# Nanobody design against acyl-[acyl-carrier-protein]--UDP-N-acetylglucosamine O-acyltransferase

The target was bacterial acyl-[acyl-carrier-protein]--UDP-N-acetylglucosamine O-acyltransferase.

Target sequence: MIHATAIIHDGARIEDGVEIGPYAVIGPHVSIAAGTSVGAHAVIEGWTDIGRDNRIFQFTSIGADPQDLKFHGEQSSLRIGDRNTIREFVTMHRGTEDGGLETVVGDDNLFMAYTHVAHDCIIGNRVILANGATLGGHVRVDDWAILGGLSAIHQFTRVGCHAMISGGSMVTQDIAPYIIAQGDRAKAAGINLVGLKRRGFSDEILRDIKQAYKLMFRSNLRQEQALDRISAEISDAPEIKAFVDFIRTSERGVAR

Starting nanobody (numbered sequentially, not by an antibody scheme): DVQLVESGGGLVQPGGSLRLSCAASESLFRLFSMAWYRQGPGEQRELVAVIRSFGRTSYADSVKGRFTISRDNAKNMVYLLMSNLRPEDTAVYYCNRYKQEPWGQGTQVTVSS

Computed backbone of the complex, before any changes:
Amino acid sequence: MIHATAIIHDGARIEDGVEIGPYAVIGPHVSIAAGTSVGAHAVIEGWTDIGRDNRIFQFTSIGADPQDLKFHGEQSSLRIGDRNTIREFVTMHRGTEDGGLETVVGDDNLFMAYTHVAHDCIIGNRVILANGATLGGHVRVDDWAILGGLSAIHQFTRVGCHAMISGGSMVTQDIAPYIIAQGDRAKAAGINLVGLKRRGFSDEILRDIKQAYKLMFRSNLRQEQALDRISAEISDAPEIKAFVDFIRTSERGVAR
Amino acid sequence: DVQLVESGGGLVQPGGSLRLSCAASESLFRLFSMAWYRQGPGEQRELVAVIRSFGRTSYADSVKGRFTISRDNAKNMVYLLMSNLRPEDTAVYYCNRYKQEPWGQGTQVTVSS
Repeated sequence: MIHATAIIHDGARIEDGVEIGPYAVIGPHVSIAAGTSVGAHAVIEGWTDIGRDNRIFQFTSIGADPQDLKFHGEQSSLRIGDRNTIREFVTMHRGTEDGGLETVVGDDNLFMAYTHVAHDCIIGNRVILANGATLGGHVRVDDWAILGGLSAIHQFTRVGCHAMISGGSMVTQDIAPYIIAQGDRAKAAGINLVGLKRRGFSDEILRDIKQAYKLMFRSNLRQEQALDRISAEISDAPEIKAFVDFIRTSERGVAR
Repeated sequence: DVQLVESGGGLVQPGGSLRLSCAASESLFRLFSMAWYRQGPGEQRELVAVIRSFGRTSYADSVKGRFTISRDNAKNMVYLLMSNLRPEDTAVYYCNRYKQEPWGQGTQVTVSS
């Protein structure tokens, strides 16, 4: 059901069963798949494709131009997957040519009120951005990561899977998978054991992650020494390989 | 990180055809723009073709009308169908997300009589 006061520009592609609330504005290059609902006063614009079964709350701004001064109107896009909850006053911006043309948001994510997804971000699946969490441009947030309220992630930074950023933290370096990071500038502050247990990580894998964490962050080893020891002394489990690969490929370094 | 595996290269005569494949392990594959690049001996890597997440394609001028990029989101695959191949198409071909790193090993295409 599309409310009579909603403005749907010619060219918009809205599947049957999409709900659009009062005074929403849908731009001409927007597509919205079935089961998605759009709240009152939401503005969805730019080249934005929105998947199925999303809940987009009132007063959101989705698909606006990047805040990047180099942006000159190129036809870049915002892609949003399925089953996301995008609370009120969330802003998400489309990509830039230099960033690969797209800002990407995966599936099953929760964006709480007042959060911001800047241009060229890549958000995985089952991610939570708590109230006021703010991403700089070109940020990557991997699956299951949780960004605490009012946290900020510097541009070009990667937050590893299952990481937890404590509220109010300022993150300027990559955050390794599975860890808790906090502070300004954020540092490794432990392992997200509660989250990992809730997600079914076995006791064996949790022990491996604890040992990997100790070697990498608590042993005063150079990064390559720590990573070599992790690979030699701990298991070849996919979770440990992911930890090692993330850190080894970090160009800006991981927060320690 | 995303793993990308290119395949389908080989030796072919001028005027021939090849189909390159790129298998991606990325769960968000359907949402990304994908691209083929190539690098000849002693040359810089160049963009060959792009396919956007919504299916729009673009091509370098040197390959327009001869190459076709396509994708299969269900299989996480990108393809490059190369027709009417020329010796100057000889290169290692790479698949990646558009303007992203790192690069895979690529697949060699050699066009020689």

All structures and effects on binding were computed, and none was measured.

1. The CDR2 swaps S53R and F54R lowered predicted affinity relative to the starting design, which remained the baseline. Binder S53 had hydrogen-bonded to target R79, and F54 had rested against it. Both new arginines formed salt bridges with target D49, but R54 also sat near the like charge of target R13. Elsewhere, binder E26 lost its salt bridge to target R140, and binder R52 let go of target Q75 and L101. These costs may have outweighed the new ion pairs.

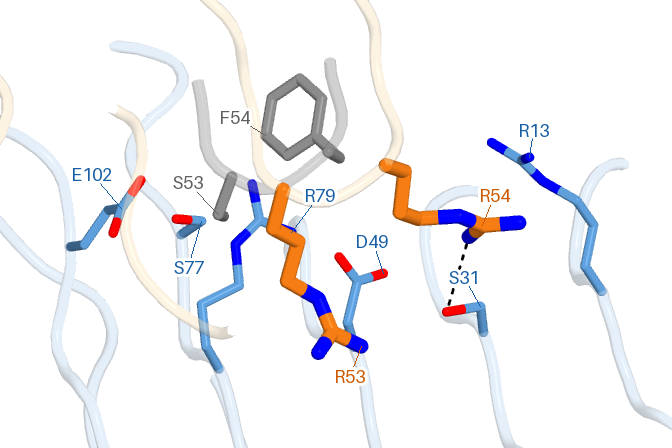
S53R and F54R near target R13, D49 and R79, with old side chains in gray, new ones in orange and target residues in blue. Dashes in these pictures mark polar contacts in a single prediction; the text counts only contacts that most of the models share.

2. The CDR1 mutant L28V/S33F outperformed the baseline in silico, and both swaps were carried forward. L28 had only grazed the target, whereas the shorter valine settled against target V104 and G124, suggesting a better fit. F33 traded serine's hydrogen bonds with target E102 for packing against target R79. Among other shifts, binder S27 gained a hydrogen bond to target D143 and binder R97 a salt bridge to target E102, while CDR2 lost some contacts. Neither swap could be credited alone.

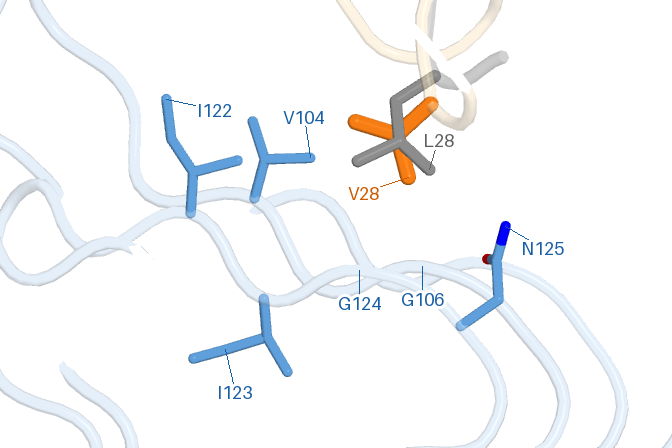
L28V beside target V104, I122 and G124.

3. F32D in CDR1 with S53W in CDR2 was computed to be strongly unfavorable. F32 had lain against target V104 and I122, and S53 had hydrogen-bonded to target R79. The mutant could not be placed reliably, so its contacts were unknown. Burying a carboxylate against aliphatic side chains is generally costly, though the bulky tryptophan may also have interfered.

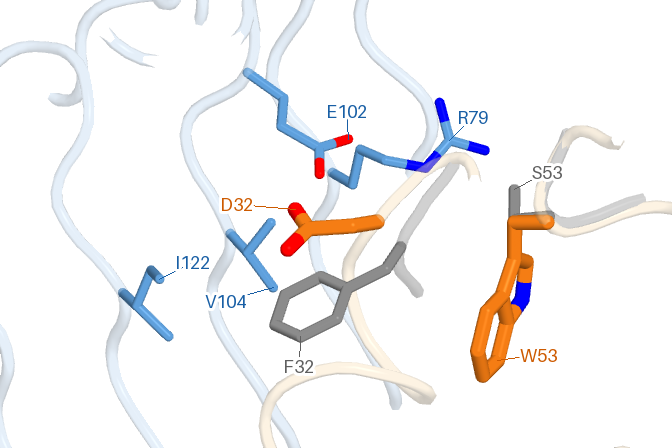
F32D and S53W laid onto the baseline pose, with target R79, V104 and I122.

4. With E26D in CDR1 and F54D in CDR2, predicted affinity was higher, and this mutant became the baseline. D26 kept the salt bridge to target R140 using a shorter side chain. F54, which by then lay against target D49, gave way to an aspartate with no lasting contact. A less flexible ion pair or the removal of a ring from polar surroundings might have helped, but the contacts did not clearly explain the gain.

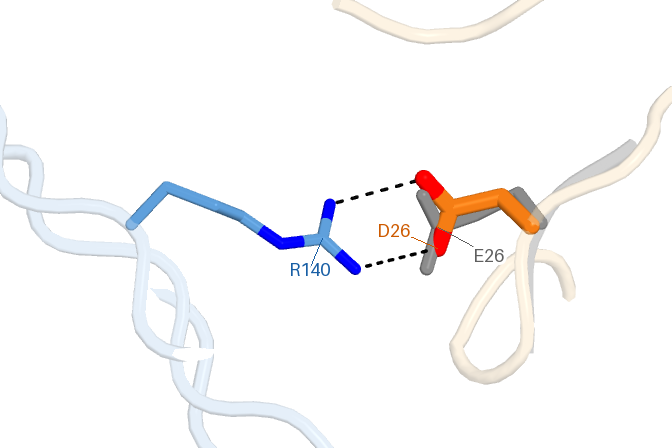
E26D next to target R140.

5. The CDR3 mutant R97T/K99E scored far below the baseline. Binder R97 had packed against target E102 and formed a salt bridge with it, while K99 had leaned on target L101. Neither replacement held a contact, and binder Q100 lost its hydrogen bond to the backbone of target G99. Removing two positive charges and adding a negative one probably suited this acidic stretch of the target poorly.

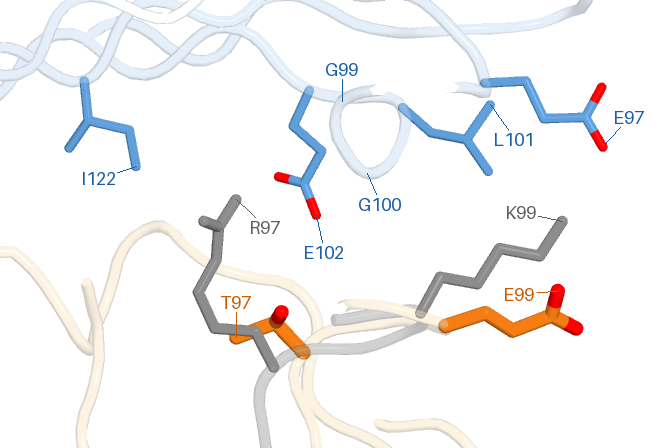
R97T and K99E with target E97, L101 and E102.

6. Pairing S27H in CDR1 with K99N in CDR3 gave much lower predicted affinity. S27 had made a backbone hydrogen bond with target N125 and another hydrogen bond with target D143; histidine kept only the latter. N99 gave up the lysine's contact with target L101, although binder Y98 gained one with target G100. Extra bulk at position 27, shorter reach at 99, or both may have been responsible.

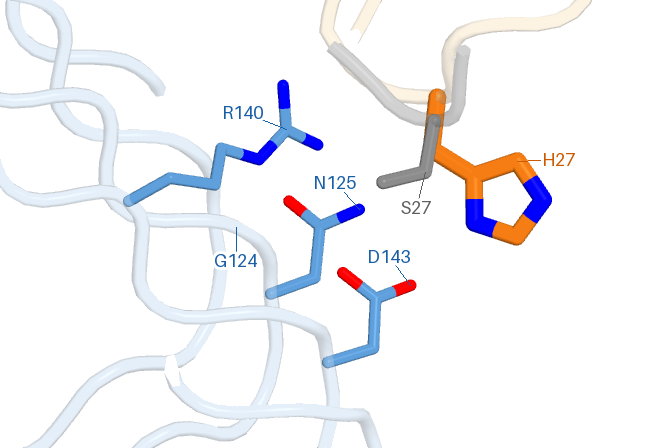
S27H near target N125 and D143.

7. The mutant carrying D26Y in CDR1 and R97F in CDR3 underperformed by a wide margin in silico. The original residues had formed salt bridges with target R140 and E102, respectively. Y26 merely brushed target I122, F97 found no steady partner, and binder L31 lost a backbone hydrogen bond to target R79. The rings apparently offered little packing in return for the lost charge pairs.

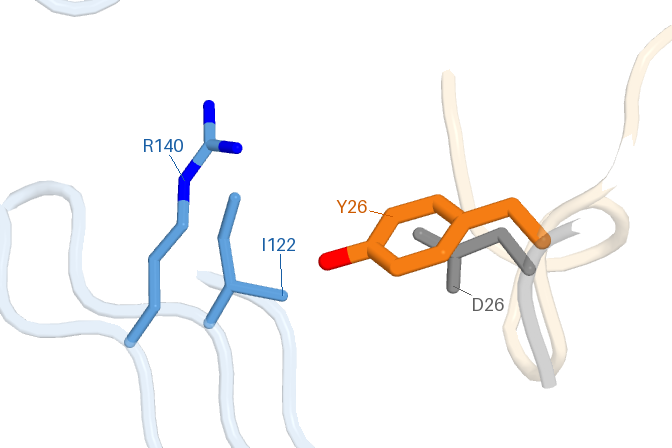
D26Y with target I122 and R140.

8. L31A and F32Y, neighbors in CDR1, were together computed to be highly unfavorable. L31 had covered target G81 and V104 and made a backbone hydrogen bond to target R79, whereas alanine hardly reached the surface. Y32 stayed on target V104 but lacked phenylalanine's contact with target I122. Both swaps thinned the nonpolar packing around V104, a likely cause of the drop.

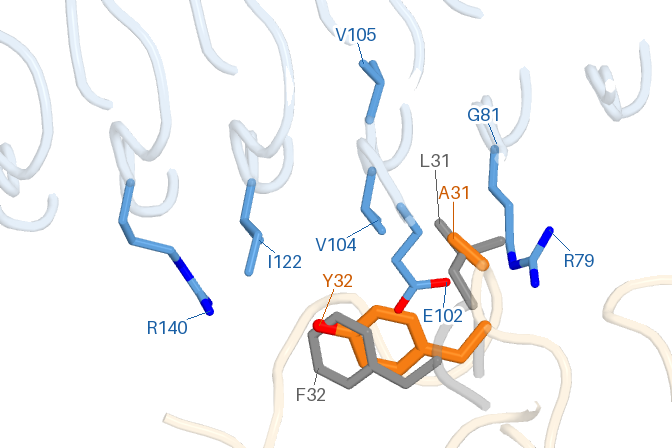
L31A and F32Y beside target R79, G81, V104 and I122.

9. The CDR1 swaps S27R and R30Q scored far below the baseline. S27 had hydrogen-bonded to target N125 and D143, and R30 had formed salt bridges with target D82 and D107. No dependable binding arrangement emerged for the mutant. Neutral glutamine could not have replaced those salt bridges, and arginine may have been too large for position 27 despite the nearby aspartate.

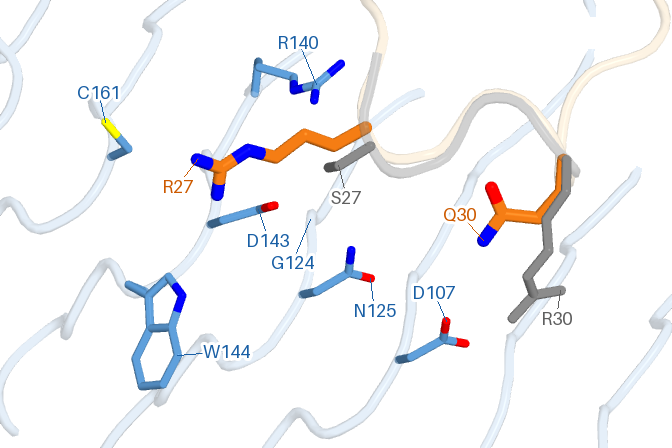
S27R and R30Q overlaid on the baseline pose, with target D107, N125 and D143.

10. For S27A with L31F, both in CDR1, predicted affinity was much lower. Alanine retained only glancing contact with target N125 and D143, the serine's hydrogen-bond partners. F31 packed against target R79, G81 and V104 but lacked leucine's backbone hydrogen bond. Binder V28, R30 and F33 also lost contacts with target G124, D82 and R79, respectively, suggesting that the loop as a whole sat less snugly.

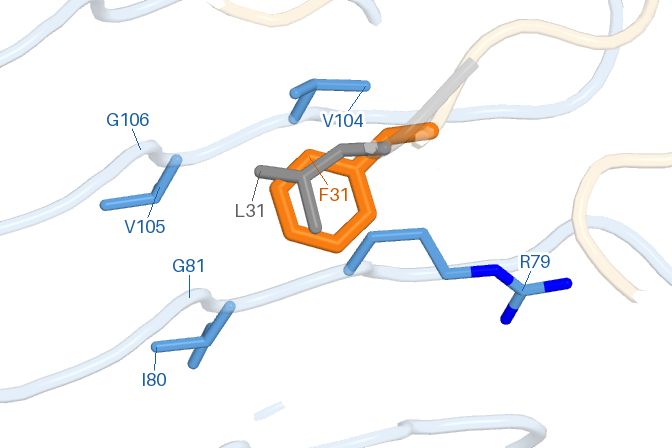
L31F among target R79, G81 and V104.

11. V28F combined with F32G in CDR1 underperformed heavily in silico. Both original residues had touched target V104, with V28 also reaching target G124 and F32 target I122. The mutant's placement was too uncertain to assign contacts. Phenylalanine may have crowded a spot where valine had packed more closely than leucine, while glycine removed an aromatic ring and probably loosened the loop.

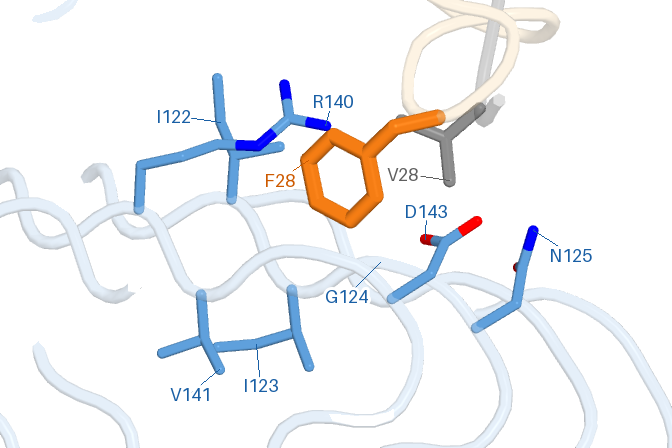
V28F superimposed on the baseline pose, near target I122, G124 and N125.

12. The CDR1 mutant S27P/R30K was computed to be very unfavorable. Lysine preserved arginine's salt bridges to target D82 and D107. Proline rested on target D143 but made neither of serine's hydrogen bonds, and binder L31 lost its backbone bond to target R79. Proline, which has no hydroxyl or backbone NH, seemed the likelier cause, although a cost from lysine could not be excluded.

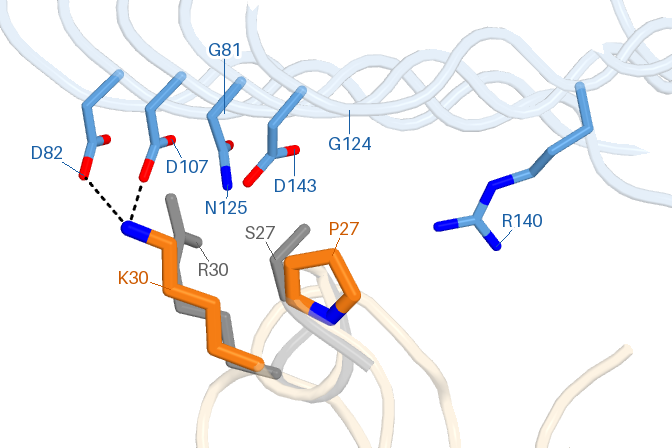
S27P and R30K with target D82, D107, N125 and D143.

13. F33Y in CDR1 and S53V in CDR2 left predicted affinity essentially unchanged and were not kept. Tyrosine lay against target R79 as phenylalanine had. Valine also packed there, where the baseline's serine made only faint contact. Both positions appeared to tolerate modest changes, unless the two effects canceled.

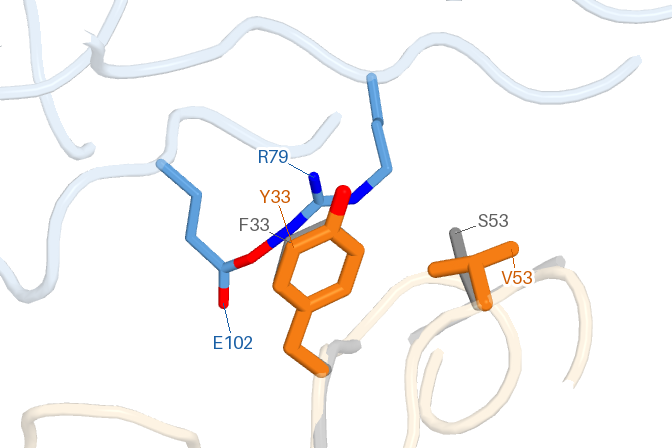
F33Y and S53V near target R79 and E102.

14. R30Y in CDR1 with Q100S in CDR3 scored below the baseline. Tyrosine packed against target D107 and hydrogen-bonded to it, replacing arginine's salt bridges to target D82 and D107. The shorter S100 lost glutamine's hydrogen bond to the backbone of target G99. A neutral donor was probably only a partial substitute for a cation beside these aspartates.

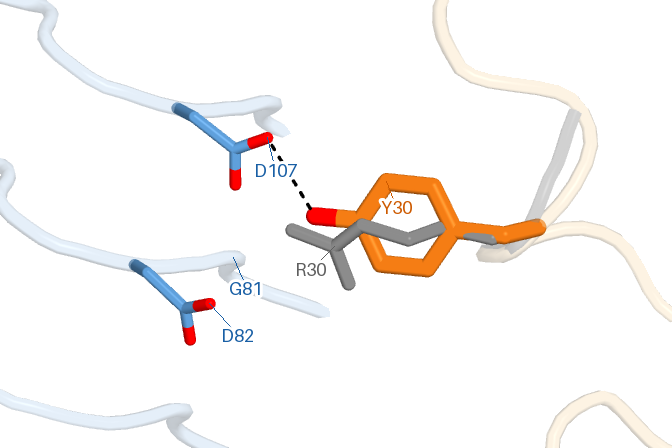
R30Y beside target D82 and D107.

15. Predicted affinity was far lower with the CDR1 swaps S27A and R30W. They removed the hydroxyl facing target D143 and the charge facing target D82 and D107, and no trustworthy complex was obtained. Every mutant that replaced binder S27 had fallen steeply, which pointed to a preference for serine, although each also carried a second swap.

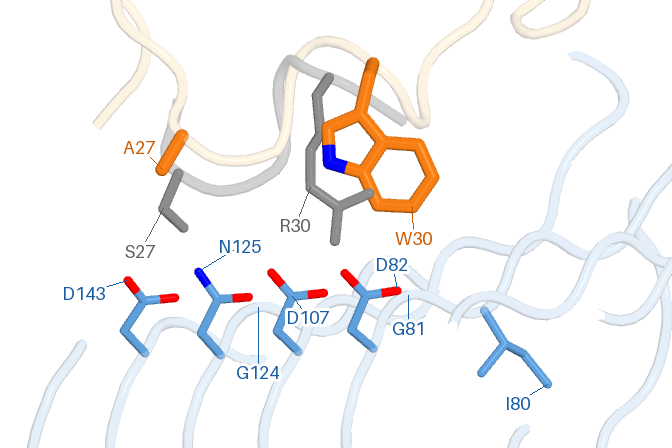
S27A and R30W laid onto the baseline pose, with target D82, D107 and D143.

16. The mutant with F33I in CDR1 and Y98H in CDR3 scored above the baseline and replaced it. F33 had leaned on target R79, whereas isoleucine packed against target E102 and made a backbone hydrogen bond to it. Y98 had by then only skimmed target G100; histidine hydrogen-bonded to target E97 and nestled against E97, G100 and L101, as tyrosine had in the starting design. Binder Q100 moved its hydrogen bond to the backbone of target D98 and gained packing on target G99 and G100. The closer fit along this loop plausibly outweighed the loss of binder L31's backbone bond.

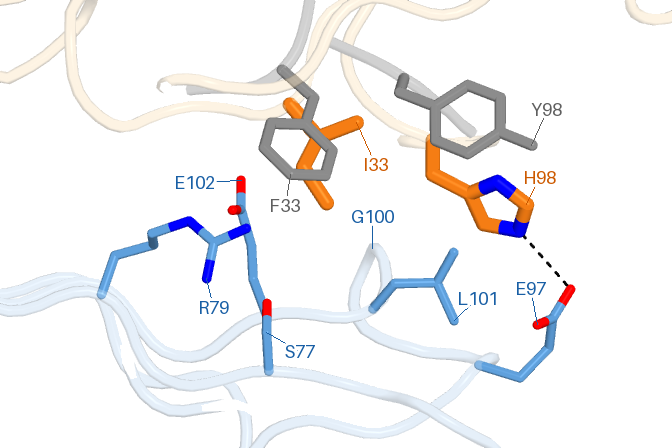
F33I and Y98H with target R79, E97, G100, L101 and E102.

17. L31A in CDR1 with S53D in CDR2 greatly underperformed the new baseline in silico. L31 had packed against target G81 and V104, and S53 had hydrogen-bonded to target R79. The mutant had no reliable pose, so nothing showed whether aspartate could pair with that arginine. As in mutant 8, trimming the leucine probably removed useful nonpolar contact.

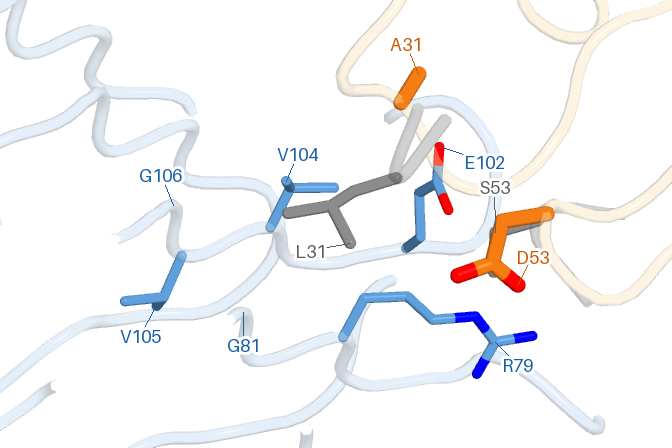
L31A and S53D overlaid on the baseline pose, with target R79, G81 and V104.

The best design overall was mutant 16, which differed from the start by E26D, L28V, S33I, F54D and Y98H. Its predicted affinity was far higher than the starting design's, and its interface was modeled with confidence.

Final sequence: DVQLVESGGGLVQPGGSLRLSCAASDSVFRLFIMAWYRQGPGEQRELVAVIRSDGRTSYADSVKGRFTISRDNAKNMVYLLMSNLRPEDTAVYYCNRHKQEPWGQGTQVTVSS

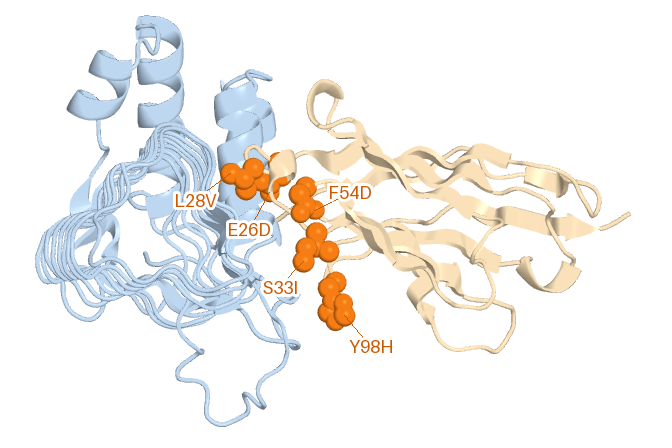
The final complex, with the target in pale blue, the binder in pale orange and side chains that differ from the start as orange spheres.

The predictions favored a CDR1 with a nonpolar center: binder V28, L31 and F32 gathered around target V104 and reached target G124, G81 and I122, respectively. Around that center they favored an acid at binder position 26 for target R140, a small hydrogen-bonding serine at 27 for target D143, and arginine at 30 for target D82 and D107.

Along the target's acidic stretch from E97 to E102, the preferred binder combination was aliphatic I33, positive R97, and hydrogen-bonding H98 and Q100, with K99 retained. CDR2 seemed less settled: position 53 accepted serine or valine, and the final design still had binder R52 and R56 near target R79 and binder D54 near target D49, all like-charge pairings.

The predictions argued against shrinking binder L31 or F32, adding bulk at 28 or 31, replacing S27, trading salt bridges for aromatic rings, and stripping positive charge from CDR3. Because all swaps came in pairs, these preferences at single positions remained inferences.